User: What surface does this nanobody cover on its target, a PucR family transcriptional regulator from Rubrobacter?

Target: MSPEPQDLDRLLGDLGGSEVLDGFAALISPLERYDREHNSDLAKTLRVYFESNANASEAAQRLYLHRNSLNYRLLRVQSITGLDLGDPKAKLALQLGLLRATERDRANEPQHPQQVAGNGDRNSQG

Starting nanobody: QVQLVESGGGLVQVGGSLRLSCVVSGSISSIFLMGWYRQAPGKRREMVADILPGGTTDYAGSVKGRFTISRDNAKKTSYLQMNNVKPEDTGVYYCRLVSLGLYWGQGTQVTVSS

Predicted starting complex, target first:
Amino acid sequence: MSPEPQDLDRLLGDLGGSEVLDGFAALISPLERYDREHNSDLAKTLRVYFESNANASEAAQRLYLHRNSLNYRLLRVQSITGLDLGDPKAKLALQLGLLRATERDRANEPQHPQQVAGNGDRNSQG
Amino acid sequence: QVQLVESGGGLVQVGGSLRLSCVVSGSISSIFLMGWYRQAPGKRREMVADILPGGTTDYAGSVKGRFTISRDNAKKTSYLQMNNVKPEDTGVYYCRLVSLGLYWGQGTQVTVSS
């Protein structure tokens, strides 16, 4: 039975709220740290890149960047993480990390507690 | 089956040094992150250090400047060099691995004595 699109969004949201993905989010943390220290948008750039089906031209358009600027940012991502964006396994791991990081980025928005136990805890569990 | 085997734990005097090792055995395709967590009795498990394949590291504030993580990608091994240890470093140290799965070792005890 194939999931409907809204079922997939719900599943991904539930997964993004899970501490199981904290390990994958650790792949993203260096990008987030770099962004804070340099006032840059590498993590957002990577997120838009994957949302653009890894199409650099489309990602550049969505980010209002010249293609060369996007390419430079992606090279920086690879340098900081040590992960090859041409490697499907690395891409999947980064997407799982971004899924978790996106949920943390929503900390200031209204959140719907999941019916299943264990939901709703974000970064306040020091 | 993938196993993470920690070694190098034990008793160390305050101000001393200890080197922990974690060897990954078994069939695993890619290792994206290797790291160490620790847990003192009655406390939650906390991150100590992480290292990515290109050498980028991250450390808990309480260990920065005293601990160094490194990895040997060919040997599927990570190392945690613990220098100038303090009583609060006492705990069970767990090796951690991020691949297309999440793996933990069984832990190795580090006890810091006065």

Reply: It covers a mostly helical, largely nonpolar patch that includes target F24, L27, P30, I80 to L83, and K89 to A93. Binder F32 in CDR1 sits among target L27, L83, K89, A90 and A93, with CDR2 toward P30 and T81 and CDR3 over G23 and F24. Numbering is sequential along each chain, with no antibody scheme. All structures and outcomes here are computed, with every binding verdict drawn from a predicted interface rather than a measurement.

User: What does the swap L100F do?

Reply: Binder L100, in CDR3, rests against target K89 and L92. With phenylalanine, the nanobody is expected to be a much stronger binder, and this becomes the working design. The ring keeps both neighbors and reaches target F24, probably filling the nonpolar space better. The gain comes despite binder S29 losing its hydrogen bond to target K89 and binder L102 leaving target V20.

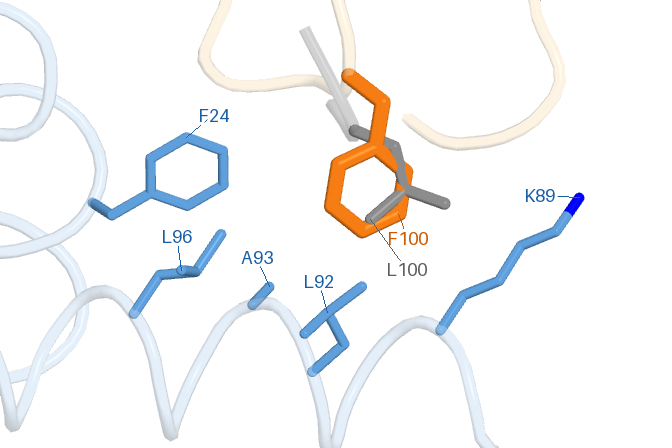
L100F beside target F24, K89 and L92, with the old side chain gray, the new one orange and target residues blue. Each close-up shows one of several predicted models, with close polar atoms joined by dashes; the description keeps to bonds found in a majority of the models.

User: And S99R, next door?

Reply: Binder S99 only grazes target F24. The calculation strongly disfavors the swap, so it is dropped. The nanobody docks differently, with arginine brushing target L75 and Q78. A long, charged side chain may not fit beside the nonpolar patch.

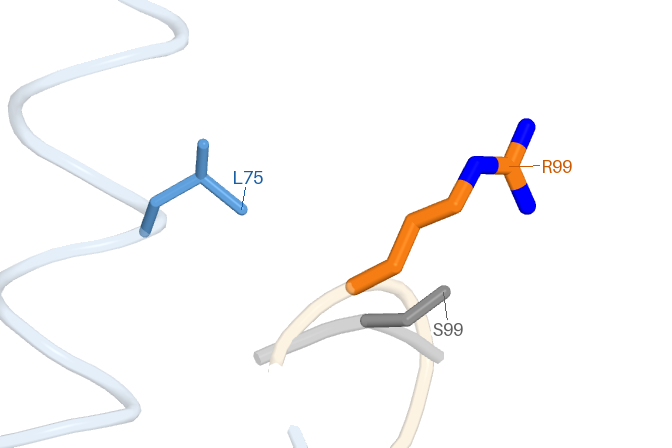
S99R near target L75, with the old binder laid onto the new pose.

User: What about S30G in CDR1?

Reply: Binder S30 lightly touches target K89. The variant is expected to be a weaker binder, so serine stays. The pose changes and glycine makes no lasting contact. Added flexibility might unsettle the loop.

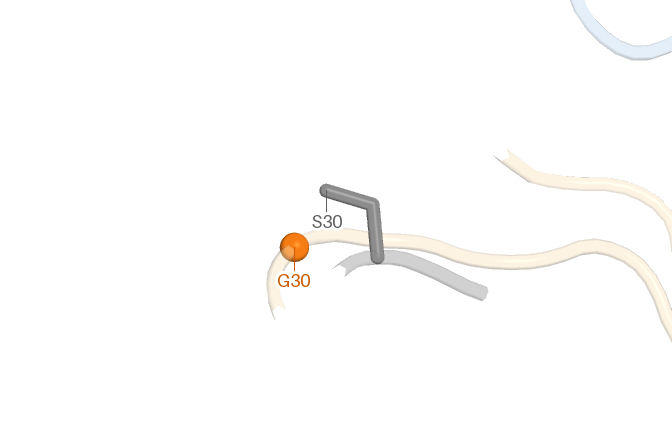
S30G, with the old binder laid onto the new pose and no target residue close enough to draw.

User: How does R96S fare?

Reply: Binder R96, at the base of CDR3, just skims target G23. Serine is heavily disfavored by the calculation and is not kept. No reliable pose emerges, which the loss of so faint a contact does not explain.

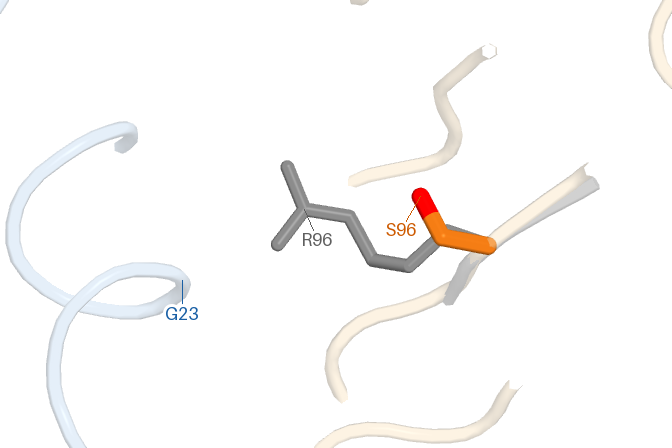
R96S near target G23.

User: Suppose P53Y and R96K go in together?

Reply: Binder P53, in CDR2, lies against target L83, while R96 skims target G23. The pair is expected to be a much weaker binder and is set aside. Its placement is uncertain. Losing proline's rigidity could matter, as could replacing arginine with lysine despite the shared charge, but the effects cannot be separated.

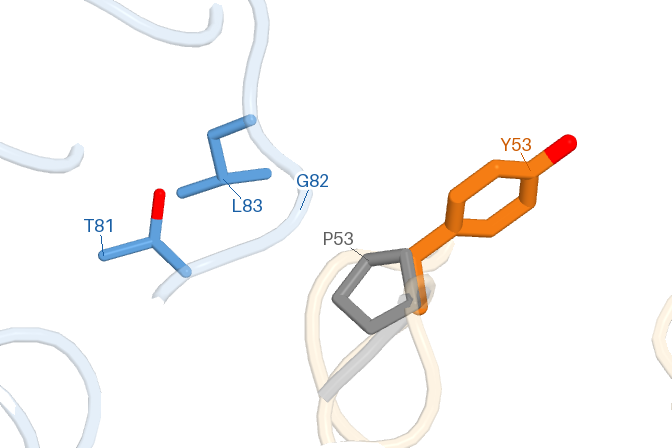
P53Y near target T81, G82 and L83, with the variant laid onto the earlier design's pose.

User: And T56R with R96Q?

Reply: Binder T56, in CDR2, contacts target P30 and hydrogen-bonds to the backbone of target I80; R96 has its faint touch on G23. This step is strongly disfavored by the calculation, leaving the working design unchanged. In a different pose, binder Q96 hydrogen-bonds to target S79, while binder R56 comes close to target R76. Those like charges may repel, though either swap could be responsible.

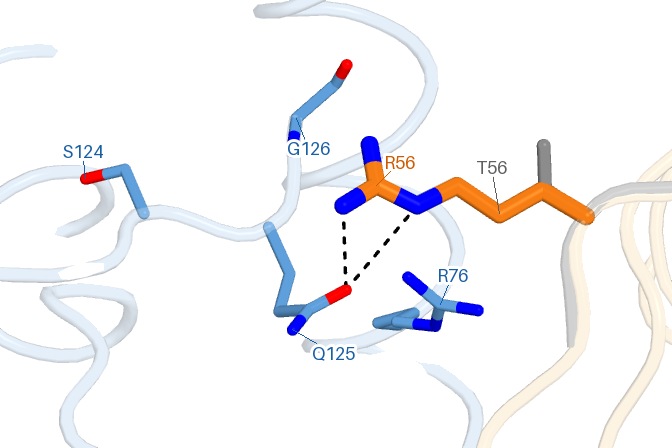
T56R near target R76, with the old binder laid onto the new pose.

User: What happens with S30W?

Reply: The serine being replaced makes only glancing contact with target K89. A much weaker binder is expected, and the swap is discarded. Tryptophan does lie against target D87 and K89, so added contact is not enough. Since glycine also loses, this position may suit a small polar side chain that preserves the loop's shape.

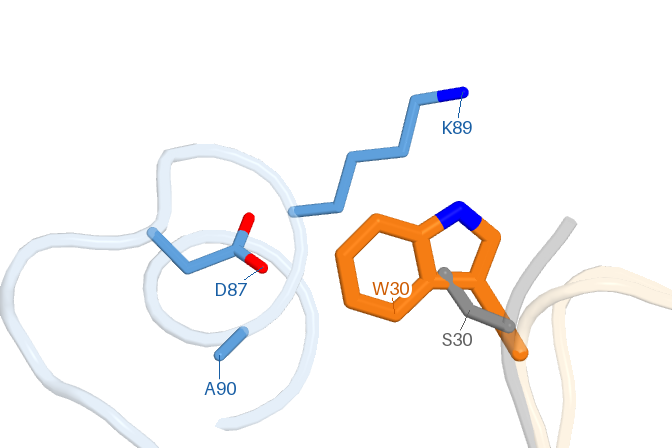
S30W beside target D87, K89 and A90.

User: What about T56N plus D58T?

Reply: Binder T56 meets target P30 and the I80 backbone, and binder D58, also in CDR2, forms a salt bridge with target R33. The calculation disfavors the combination, so neither is adopted here. Asparagine keeps the I80 bond but loses P30, and T58 only brushes R33. Either loss might outweigh the returning hydrogen bond from binder S29 to target K89.

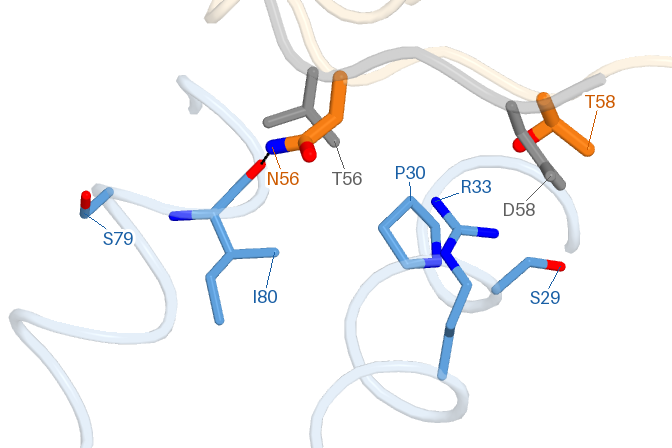
T56N and D58T near target P30, R33 and I80.

User: Does R96L change anything?

Reply: Here again, the old arginine scarcely meets target G23. The leucine variant is expected to be a far weaker binder, so arginine remains. The prediction finds no dependable pose. With polar serine and nonpolar leucine each losing alone, arginine may be supporting the nanobody's own loop structure.

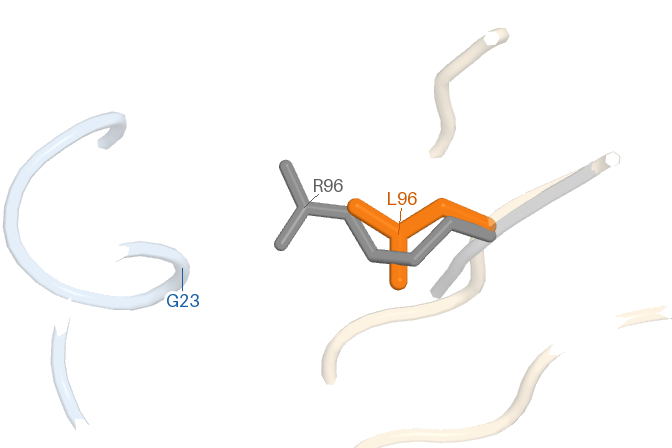
R96L near target G23, with the variant laid onto the earlier design's pose.

User: How do S30N and L52Y do together?

Reply: Binder S30 grazes target K89, and binder L52, in CDR2, nestles against target L27 and T81. The pair is sharply disfavored by the calculation and goes no further. It has no trustworthy placement. Tyrosine may crowd the leucine's site, but other swaps at binder position 30 lose on their own, so the cause is open.

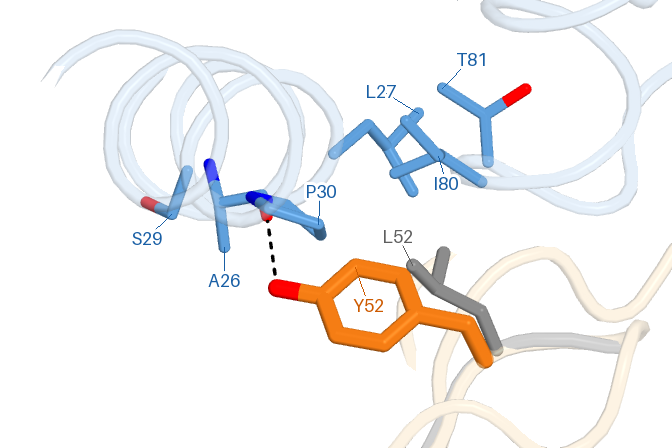
L52Y near target L27, P30 and T81.

User: And D58T combined with F100L?

Reply: Binder D58 pairs with target R33, while binder F100 contacts target F24, K89 and L92. Together the swaps are expected to give a much weaker binder, and the working design stands. No convincing pose appears. Undoing the first step's gain is a plausible cause, though this pair cannot show what D58T contributes.

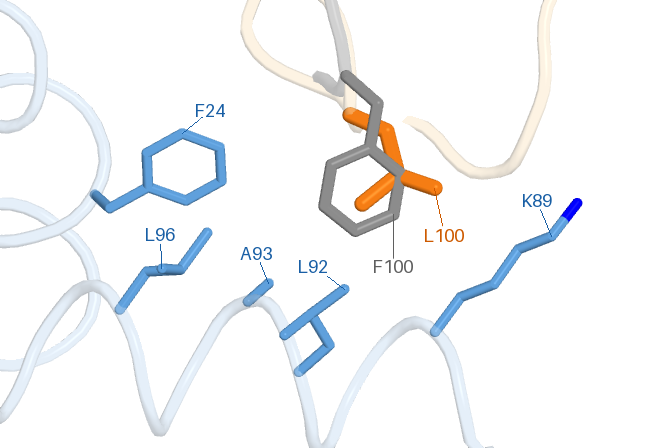
F100L near target F24, K89 and L92, with the variant laid onto the earlier design's pose.

User: What does G54A do?

Reply: Binder G54, in CDR2, sits in light contact with target T81 and G82. Alanine is favored by the calculation and joins F100 in the working design. Its backbone hydrogen-bonds to that of target T81, and binder P53 now also rests on target G82. The methyl group probably restricts the loop to a shape that suits this edge.

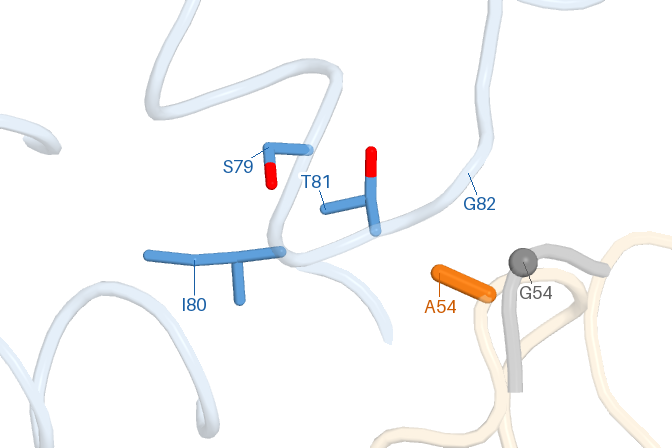
G54A beside target I80, T81 and G82.

User: What about L52Y with T56S?

Reply: Binder L52 contacts target L27, P30 and T81. Binder T56 lies against target P30 and I80 and bonds to the I80 backbone. This variant is expected to be a far weaker binder and is rejected. Its docking is unresolved. Tyrosine's bulk or the loss of threonine's methyl could spoil the fit, but neither is tested alone.

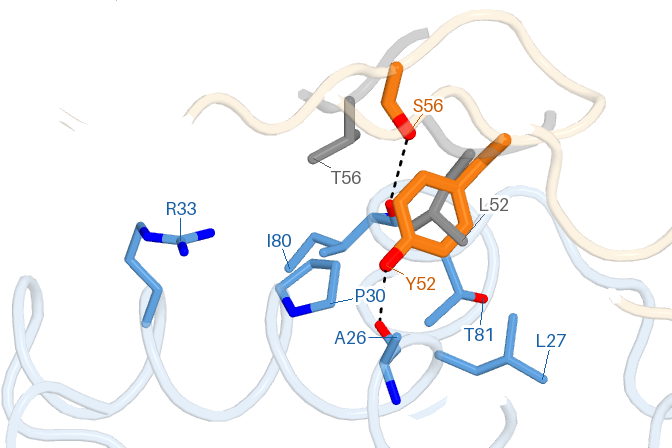
L52Y and T56S near target L27, P30, I80 and T81.

User: And L33A with D58T?

Reply: Binder L33, in CDR1, leans on target A26 and L27, and D58 has its salt bridge to target R33. The calculation favors this pair, and both swaps enter the working design. Alanine only brushes L27, threonine hydrogen-bonds to R33, and binder D50 now meets target A26. A smaller side chain may let the surfaces settle closer, but neither swap can take the credit alone.

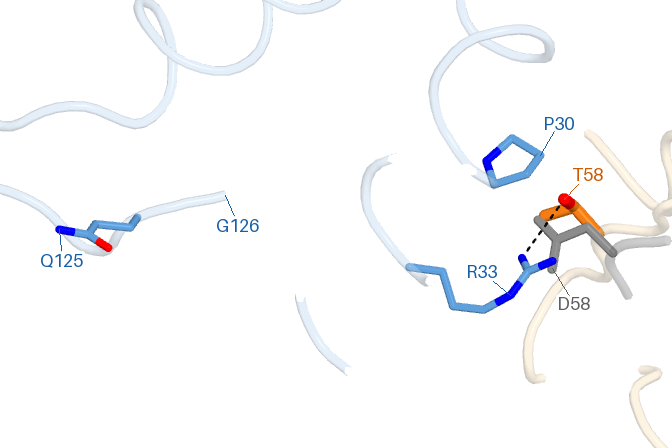
D58T near target P30 and R33.

User: How does F100D fare?

Reply: The binder's ring lies against target F24, K89 and L92. With aspartate, a much weaker binder is expected, so phenylalanine stays. No reliable pose is found. Although target K89 offers an opposite charge, a short carboxylate probably cannot replace the nonpolar packing and would be costly to bury.

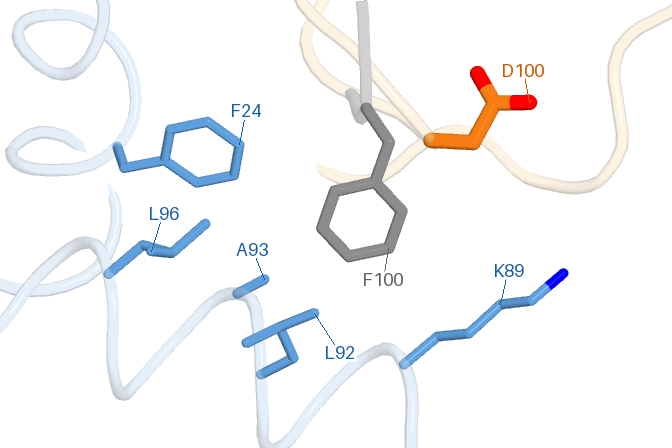
F100D near target F24, K89 and L92, with the variant laid onto the earlier design's pose.

User: What about S29F?

Reply: In the working design, binder S29 of CDR1 hydrogen-bonds to target K89. The swap is strongly disfavored by the calculation and is left out. The complex has no well-defined arrangement. Phenylalanine cannot make that bond, but the first step improves while losing it, so bulk may also matter.

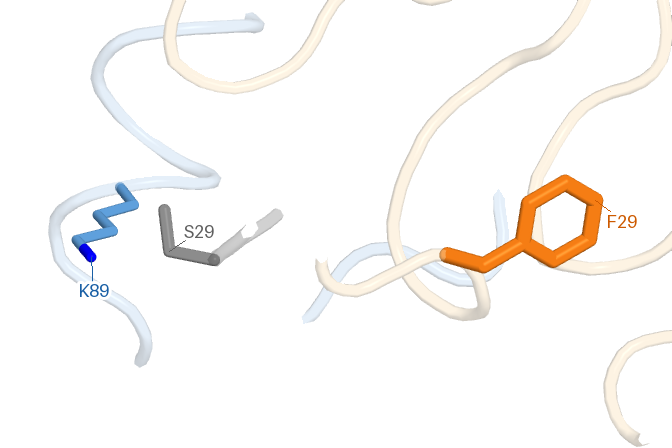
S29F near target K89, with the variant laid onto the earlier design's pose.

User: And F100L by itself?

Reply: Binder F100 still spans target F24, K89 and L92. Restoring leucine is expected to make a much weaker binder, so the ring is retained. The pose shifts, and leucine keeps K89 and L92 but misses F24. This mirrors the first step and suggests that reaching F24 matters.

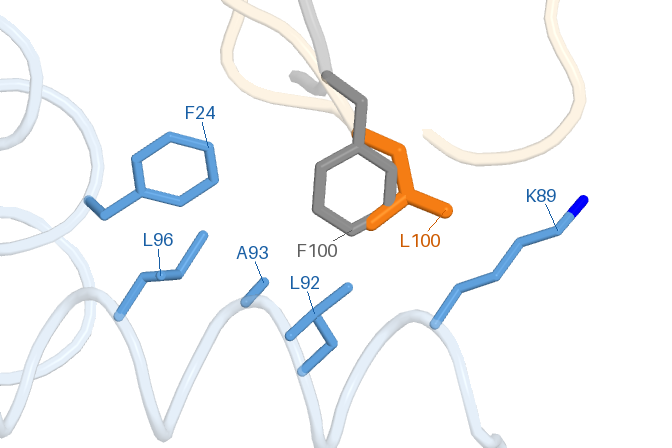
F100L beside target F24, K89 and L92.

User: Which design comes out best overall?

Reply: The one carrying L33A, G54A, D58T and L100F. It has a confidently predicted interface and is expected to be a much stronger binder than the starting nanobody.

Final nanobody: QVQLVESGGGLVQVGGSLRLSCVVSGSISSIFAMGWYRQAPGKRREMVADILPAGTTTYAGSVKGRFTISRDNAKKTSYLQMNNVKPEDTGVYYCRLVSFGLYWGQGTQVTVSS

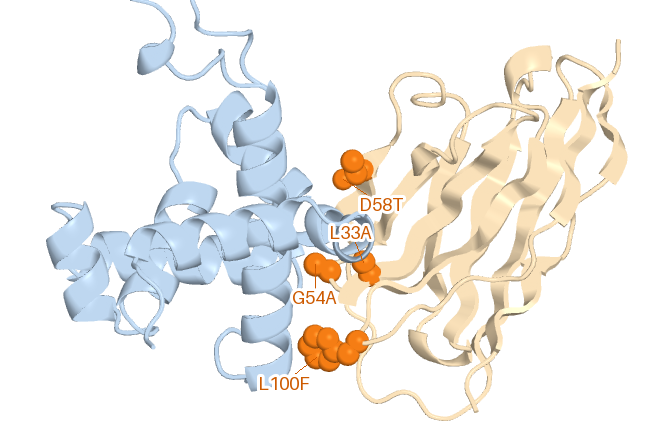
The whole final complex, with the target pale blue, the binder pale orange and side chains that differ from the start as orange spheres.

User: So what does this target want from a binder?

Reply: The predictions favor nonpolar cover of its helices, most clearly an aromatic ring at binder 100 against target F24, K89 and L92. Binder F32, on target L27, K89, A90 and A93, and binder V98, on target G23 and F24, complete that core, though neither is varied.

Along target I80 to L83, they favor a compact CDR2, with alanine at binder 54 for the backbone bond to T81. Binder L52, P53 and T56 are retained, although their replacements lose only in pairs. Alanine at binder 33 and threonine at 58, facing target R33, are favored together, so that salt bridge appears dispensable in this setting.

The predictions also favor keeping small serines at binder 29, 30 and 99, and arginine at 96 despite its minimal contact. They argue against bulky rings at 29 or 30, glycine at 30, arginine at 99, and leucine or aspartate at 100.